# Editing an antibody Fv against a Chitinophaga DUF1493 protein

The starting design was an antibody Fv set against a largely helical surface of a DUF1493 family protein from Chitinophaga. All structures and binding effects here came from calculation, not experiment.

Target sequence, possibly a single domain: MQVKAPIFQVFIWFNMKEEIFIDLLAFVYKQSRAFDIPITMETSIEGDLGITGDDGEDFIIQFSNRYSIDISNFYFTKYFHPEPSISSMPSEIKILTVGQLMKAIEAQRLDDNVING

Starting Fv: VH: EVQLQESGPSLVKPSQTLSLTCSVTGDSKSKGFWSWIRKFPGNKLEYMGYIIGEGYTYYHPSLKSRISITRDTSKNQHYLQLSSVTTEDTATYYCANLPLEYWGEGTLVTVSA VL: DIVLTQSPATLSVTPGDSVSLSCRASQSVYSNLHWYQQKSHESPRLLIKYASTRVSGIPSRFSGSGSGTDFTLSINSVETEDFGMYFCQQDNSTPYTFGGGTKLEIK

Computed backbone of the complex, before any changes:
């Protein structure tokens, strides 16, 4: 027997999620100043927006502060290249996208499980 | 170098819809990310809403039932519509980019019978 | 809604004086607090962004400080073109809000 959620409660859920996503888009645009790029759920913070090194750390700190996100288990060096003046060999980093930031907002934490799960 | 200009009627009757156009000229780092703000008599400023990205909008909750922000990228214009106006909507209306670095000149809209 | 309380409401000074304008937020806005100047019959002009970063082209006599809930705009040696209204604005949380303003006027 399927029990449908009330239409009013579903409407509230969709409106809250859309409002949060729009706010996240505005935040990402402001932090990156990449106003001529169409930022989407698939946009990567470092690869597409060029946010790396100390700017990457600042981005994550400001993201955490804005949305009250627990970043205590977020390992910056897995997702952002270090200072560009130190690069004698390629380093493997994982991709962090706007969509994964949205997952972190929903989970109220940013860690490998949220990003990759 | 970026210039914004509001246009529209300066007098609107109660219960009608206020419609304003913001025209953007010049080069802008905030292309397509536009805000509407109004300033009431007595110097109270209210952030009304914005439009960004592919047309995503944010509206102040007190206005959400009456406001619409839209745009025409081919004309480099964005629009404000505020329905069911009352005399309490009398204000100077501004368009601006996000994060409010470039402002239009503002246009006074008076709502009276 | 985050309320921004500006004080004083009016500040009367002689050109050459140094002044501080206060903005207090009802809850933390971290550094997401911006300062604007608006002269009579003009649009607002952004002076300071993110609490302390002066916008390009703004005279160095303007500076901003603070974080969290308490913010200050300082003007060293006020000049005659500085008289007008000053507003703080937060974009930490929607709805974004403005303070009530401080009028800087000639004594």
């Amino acid at each position: 027997m399927q029990v449908k959620a009330p239409i009013f409660q579903v409407f509230i859920w969709f409106n809250m999620k859309e409002e949060i996503f729009i706010d996240l888009l505005a935040f990402v645009y402001k932090q990156s100043r990449a106003f001529d790029i169409p930022i989407t759920m698939e946009t990567s913070i470092e690869g597409d927006l060029g946010i790396t090194g100390d700017d990457g750390e600042d981005f994550i700190i400001q993201f955490s502060n804005r949305y009250s996100i627990d970043i205590s288990n977020f390992y910056f060096t897995k997702y952002f290249h270090p200072e560009p003046s130190i690069s004698s060999m390629p380093s493997e980093i994982k991709i962090l996208t706007v969509g994964q930031l949205m997952k972190a907002i929903e989970a109220q934490r940013l860690d490998d499980n949220v990003i990759n799960g | 170098e970026v210039q914004l200009q509001e246009s529209g009627p300066s007098l609107v009757k109660p219960s009608q819809t206020l419609s304003l156009t913001c025209s953007v000229t010049g080069d802008s780092k905030s292309k397509g990310f536009w805000s509407w703000i109004r300033k009431f008599p007595g110097n109270k400023l209210e952030y009304m809403g914005y439009i960004i990205g592919e047309g995503y909008t944010y509206y102040h909750p007190s206005l959400k039932s009456r406001i619409s922000i839209t745009r025409d990228t081919s004309k480099n214009q964005h629009y404000l519509q505020l329905s069911s106006v009352t005399t309490e909507d009398t204000a100077t209306y501004y368009c601006a980019n996000l994060p409010l670095e470039y402002w239009g000149e503002g246009t006074l809209v008076t709502v009276s019978a | 809604d985050i309320v921004l309380t500006q004080s004083p409401a009016t500040l009367s000074v002689t050109p050459g004086d140094s002044v501080s304008l206060s903005c207090r937020a009802s809850q933390s806005v971290y550094s997401n607090l911006h300062w604007y100047q608006q002269k009579s019959h003009e649009s607002p002009r952004l002076l300071i962004k993110y609490a302390s970063t002066r916008v390009s082209g703004i005279p160095s006599r303007f500076s901003g400080s603070g974080s969290g809930t308490d913010f200050t705009l300082s003007i060293n040696s006020v000049e005659t073109e500085d008289f007008g209204m000053y507003f703080c604005q937060q974009d930490n949380s929607t709805p974004y809000t403005f303070g009530g303003g401080t009028k800087l006027e000639i004594k």

Numbering runs sequentially along each chain, with binder residues marked VH or VL. VH Tyr50, Ile52 and Tyr56, in CDR-H2, together covered the target's helical Phe21, Ile22, Leu25 and Ala26, while VH Phe33 met target Tyr29 and Phe35. VH Lys64 and VL Asp91 formed salt bridges with target Glu19 and Lys30, respectively.

## Trial 1

Together, VH p.Ile52Arg and VL p.Asp91Leu were predicted to weaken binding greatly relative to the start. VH Ile52 had rested against target Leu25 and Ala26, and VL Asp91 had paired with target Lys30; the variant could not be placed reliably. Either adding charge at a nonpolar site or removing the salt bridge could have been responsible.

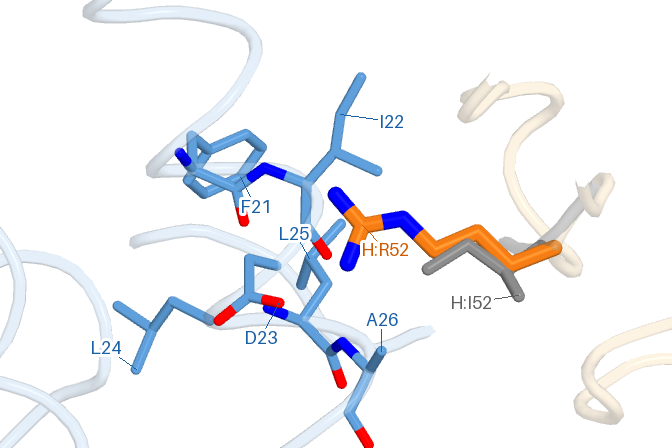
VH p.Ile52Arg overlaid on the earlier pose near target Leu25 and Ala26, with the old side chain gray, the new one orange and target residues blue. The close-ups each come from a single predicted structure, whose polar contacts are dashed; the text follows the consensus of the predictions, so the two can differ.

## Trial 2

Alone, VH p.Ile52Asp was expected to reduce affinity sharply. The binding pose was again uncertain. A carboxylate is costly to strip of water, and target Leu25 and Ala26 probably offered no compensation.

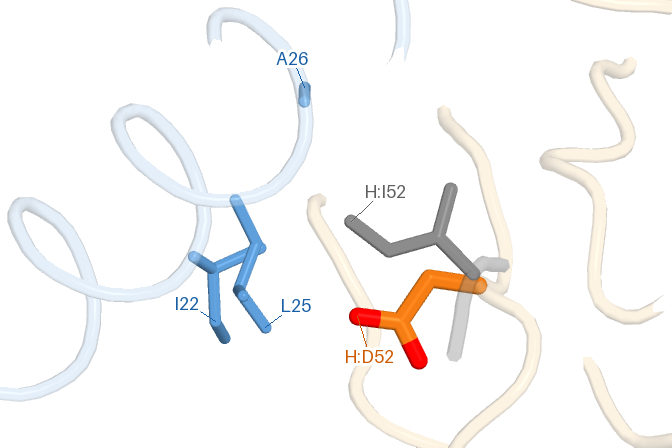
VH p.Ile52Asp overlaid on the earlier pose beside target Ile22, Leu25 and Ala26.

## Trial 3

VH p.Gly53Tyr was predicted to weaken binding. The glycine had only grazed target Tyr29, and the variant had no dependable pose. A large ring may not have fitted there.

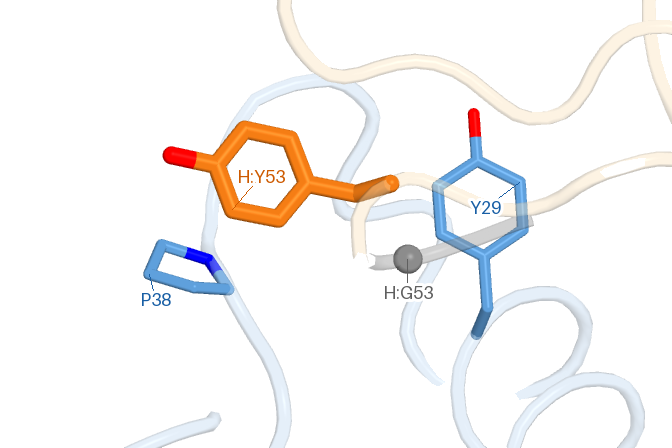
VH p.Gly53Tyr with target Tyr29 and Pro38.

## Trial 4

Affinity was expected to stay about the same with VH p.Tyr56Phe and p.Thr57Ala. The ring at VH 56 kept target Phe21 and Leu25 but lost Ile22, which VH 57 skimmed before and after. The tyrosine hydroxyl therefore seemed dispensable.

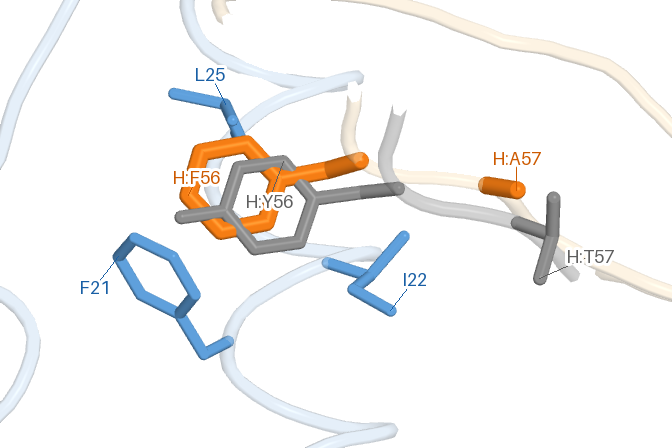
VH p.Tyr56Phe and p.Thr57Ala with target Phe21, Ile22 and Leu25.

## Trial 5

VL p.Asn32Asp and p.Asn92Leu were jointly predicted to strengthen binding, giving a new best design so far. VL Leu92 retained a backbone hydrogen bond to target Arg66 and added packing, plausibly along the arginine's aliphatic stem. VL 32 made no stable contact in either form, and an unfavorable approach of VL Lys49 to target Arg33 disappeared. Neither edit could be credited separately.

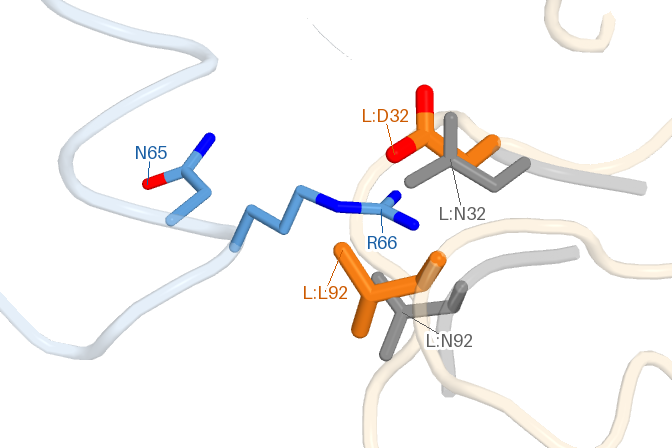
VL p.Asn92Leu and p.Asn32Asp with target Asn65 and Arg66.

## Trial 6

Against this new best, VH p.Glu101Tyr with VL p.Asp91Glu was expected to leave affinity essentially unchanged. VH 101 gave up its salt bridge to target Arg33 for a glancing contact. VL Glu91 preserved the salt bridge to target Lys30 and backbone hydrogen bonds to Lys30 and Arg66, suggesting that either acid served. Neither edit was kept.

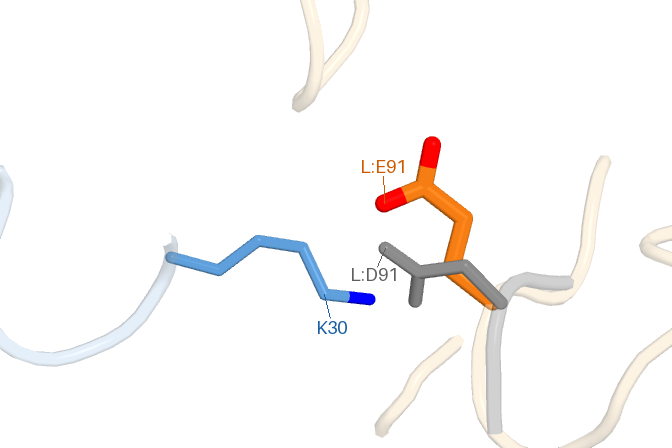
VL p.Asp91Glu with target Lys30.

## Trial 7

The pairing of VH p.Tyr56Leu and VL p.Tyr30Asn was predicted to weaken binding substantially. VH Leu56 held target Phe21 and Ile22 but lost Leu25, while VL 30 went from lying against target Asn65 to brushing Asn65 and Arg66. VH Phe33 also lost target Phe35. A new salt bridge from VL Asp32 to target Arg66 apparently could not offset losing the two rings.

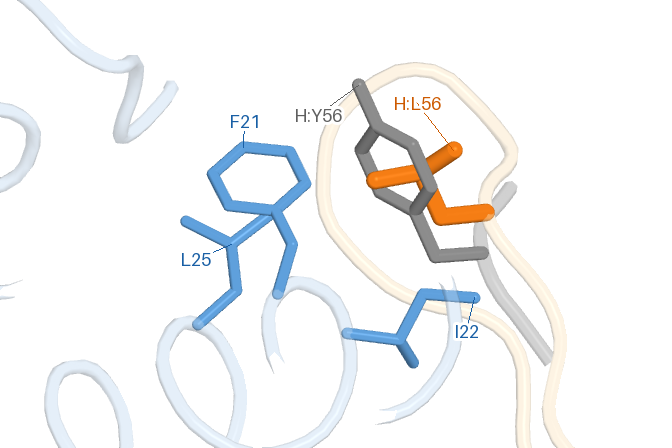
VH p.Tyr56Leu with target Phe21, Ile22 and Leu25.

## Trial 8

VH p.Ser30Gly and VL p.Tyr30Pro together were expected to reduce affinity. The faint contact of VH 30 moved from target Phe35 to Asp36 and Ile37, and VL Pro30 lost target Asn65. The salt bridges to target Lys30 and Arg33 also broke, so the cost may have been spread across the interface.

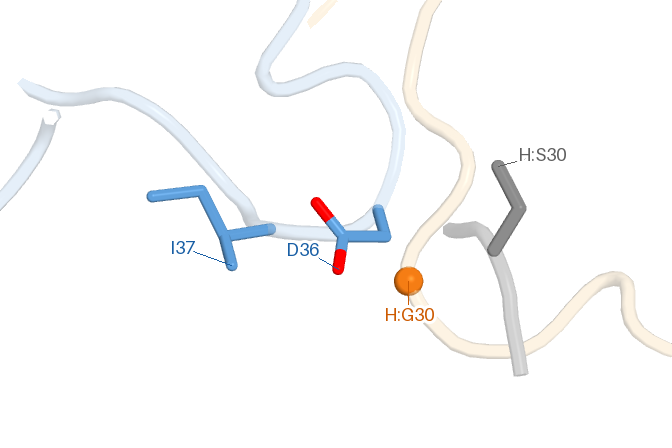
VH p.Ser30Gly near target Asp36 and Ile37, with the old binder overlaid on the new pose.

## Trial 9

The single CDR-H3 edit VH p.Pro99Val was predicted to strengthen binding and was carried forward. Proline had scarcely reached target Arg33, whereas valine settled against target Lys30. Nonpolar contact with the lysine's stem, or a less constrained loop, might have explained the gain.

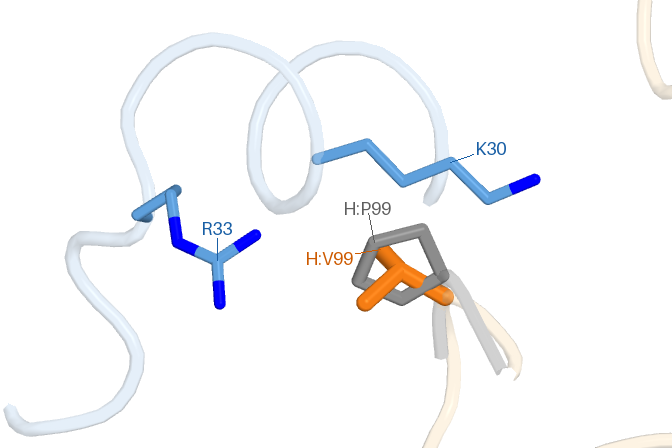
VH p.Pro99Val with target Lys30 and Arg33.

## Trial 10

Next door, VH p.Leu98Phe was expected to enhance affinity further, and it joined the best design so far. Leucine had contacted only target Lys30; phenylalanine also reached Ala26 and Phe35, its broad ring probably filling the space between helix and loop. VH Lys31 gained contact with target Asp36, although VH Val99 lost Lys30.

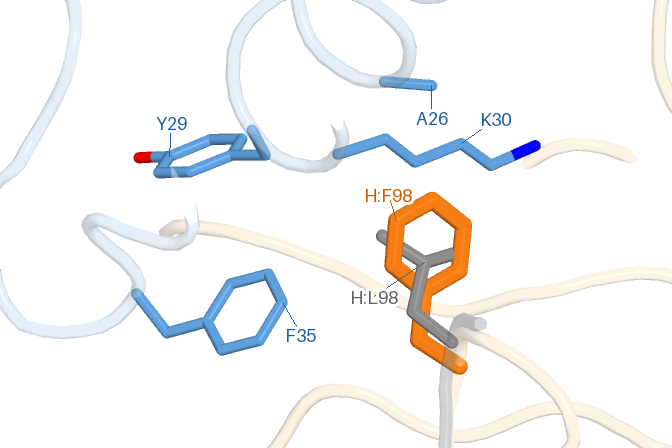
VH p.Leu98Phe with target Ala26, Tyr29, Lys30 and Phe35.

## Trial 11

In this updated background, VH p.Ile52Asp was predicted to weaken binding severely. Where isoleucine had covered target Leu25 and Ala26, aspartate left the complex without a reliable arrangement. The remodeled CDR-H3 evidently could not make up for charge at this site.

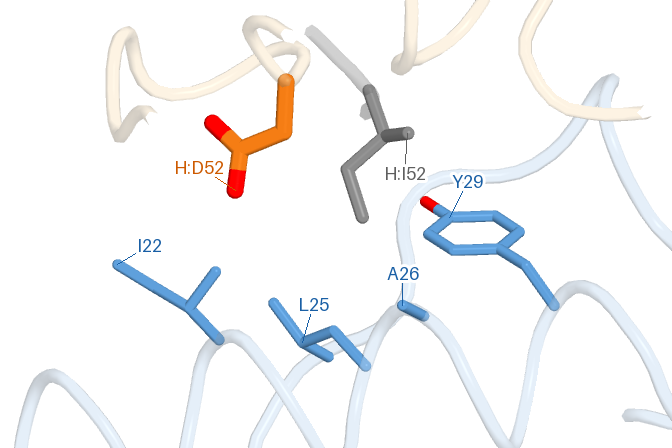
VH p.Ile52Asp with target Ile22, Leu25, Ala26 and Tyr29.

## Trial 12

Combining VH p.Phe33Ala with p.Gly53Ser was expected to reduce affinity greatly. VH Ala33 kept target Phe35 but lost Tyr29. VH Ser53 pressed closer to target Tyr29 than glycine had and hydrogen-bonded to the Phe35 backbone, yet VH Lys31 lost target Phe35 and Asp36. The missing ring was a plausible cause, though it was not tested alone.

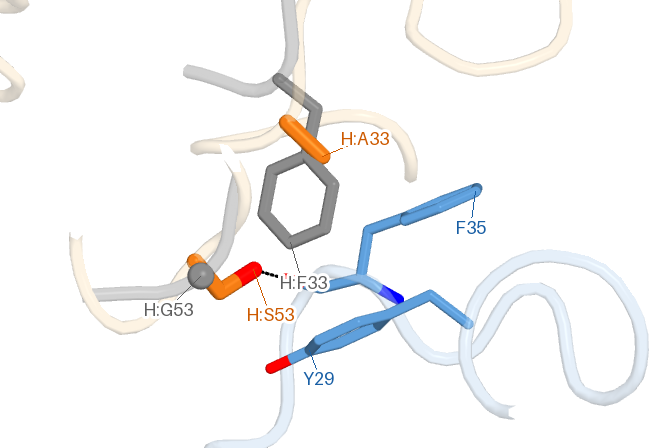
VH p.Phe33Ala and p.Gly53Ser with target Tyr29 and Phe35.

## Trial 13

Predicted binding hardly changed with VL p.Tyr50Val, which was not retained. This CDR-L2 tyrosine had only skirted target Gln31, and valine made no lasting contact, consistent with a peripheral position.

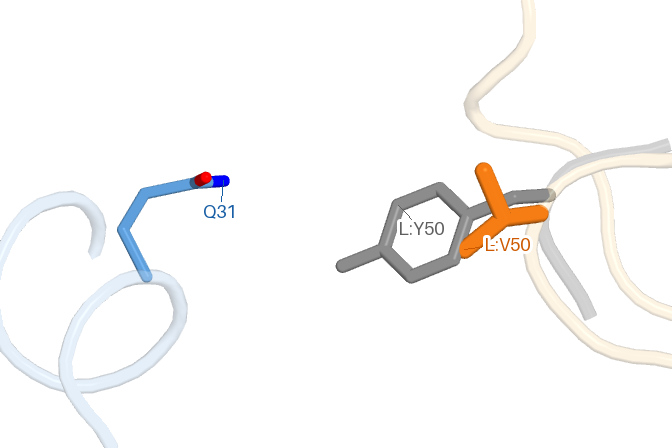
VL p.Tyr50Val with target Gln31.

## Trial 14

VL p.Leu92Ile was expected to preserve affinity, and leucine stayed. Both isomers lay against target Arg66 and kept the backbone hydrogen bond, so branching seemed unimportant. VL Lys49 again approached target Arg33, without evident cost.

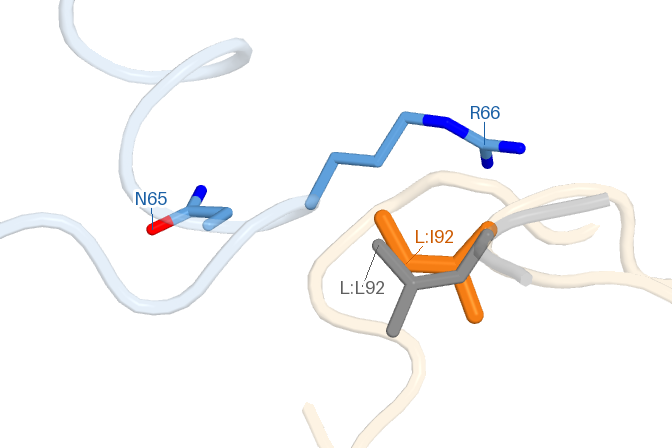
VL p.Leu92Ile with target Asn65 and Arg66.

## Trial 15

VH p.Ile52Thr with VL p.Tyr30Gly was predicted to weaken binding markedly. VH Thr52 lost target Ala26 and only grazed Leu25, while VL Gly30 lost target Asn65. The pose shifted, and VH Lys31 and Phe33 both left target Phe35. Either smaller residue may have loosened the fit.

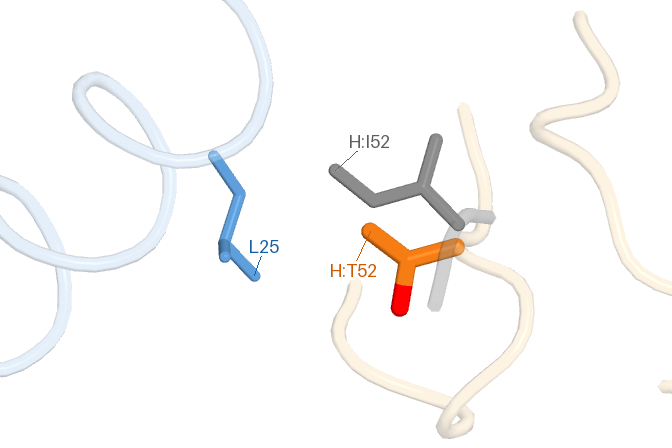
VH p.Ile52Thr near target Leu25, with the old binder overlaid on the new pose.

## The final design and the target's preferences

The best design overall came from trial 10 and carried VH p.Leu98Phe and p.Pro99Val with VL p.Asn32Asp and p.Asn92Leu. Its interface was modeled with confidence, and it was predicted to bind far more strongly than the start.

Final Fv: VH: EVQLQESGPSLVKPSQTLSLTCSVTGDSKSKGFWSWIRKFPGNKLEYMGYIIGEGYTYYHPSLKSRISITRDTSKNQHYLQLSSVTTEDTATYYCANFVLEYWGEGTLVTVSA VL: DIVLTQSPATLSVTPGDSVSLSCRASQSVYSDLHWYQQKSHESPRLLIKYASTRVSGIPSRFSGSGSGTDFTLSINSVETEDFGMYFCQQDLSTPYTFGGGTKLEIK

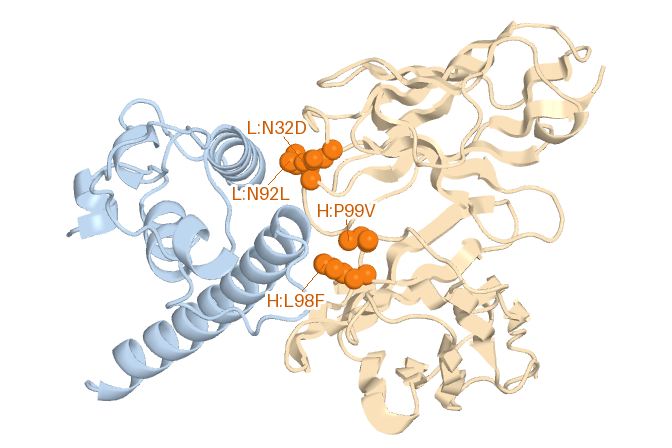
The final complex, with the target pale blue, the binder pale orange and side chains differing from the start as orange spheres.

The predictions favored nonpolar cover for the target's helix and adjoining loop: isoleucine at VH 52 over Leu25 and Ala26, an aromatic ring at VH 56 over Phe21 and Leu25, and phenylalanine at VH 98 reaching Ala26, Lys30 and Phe35, with valine at VH 99. They also supported either acid at VL 91 for target Lys30, and leucine or isoleucine at VL 92 for target Arg66.

The predictions disfavored charge at VH 52, most clearly aspartate, and tyrosine at VH 53. Keeping VH Phe33 against target Tyr29 and Phe35, and VL Tyr30 against target Asn65, also looked prudent, although each was only ever replaced alongside another edit.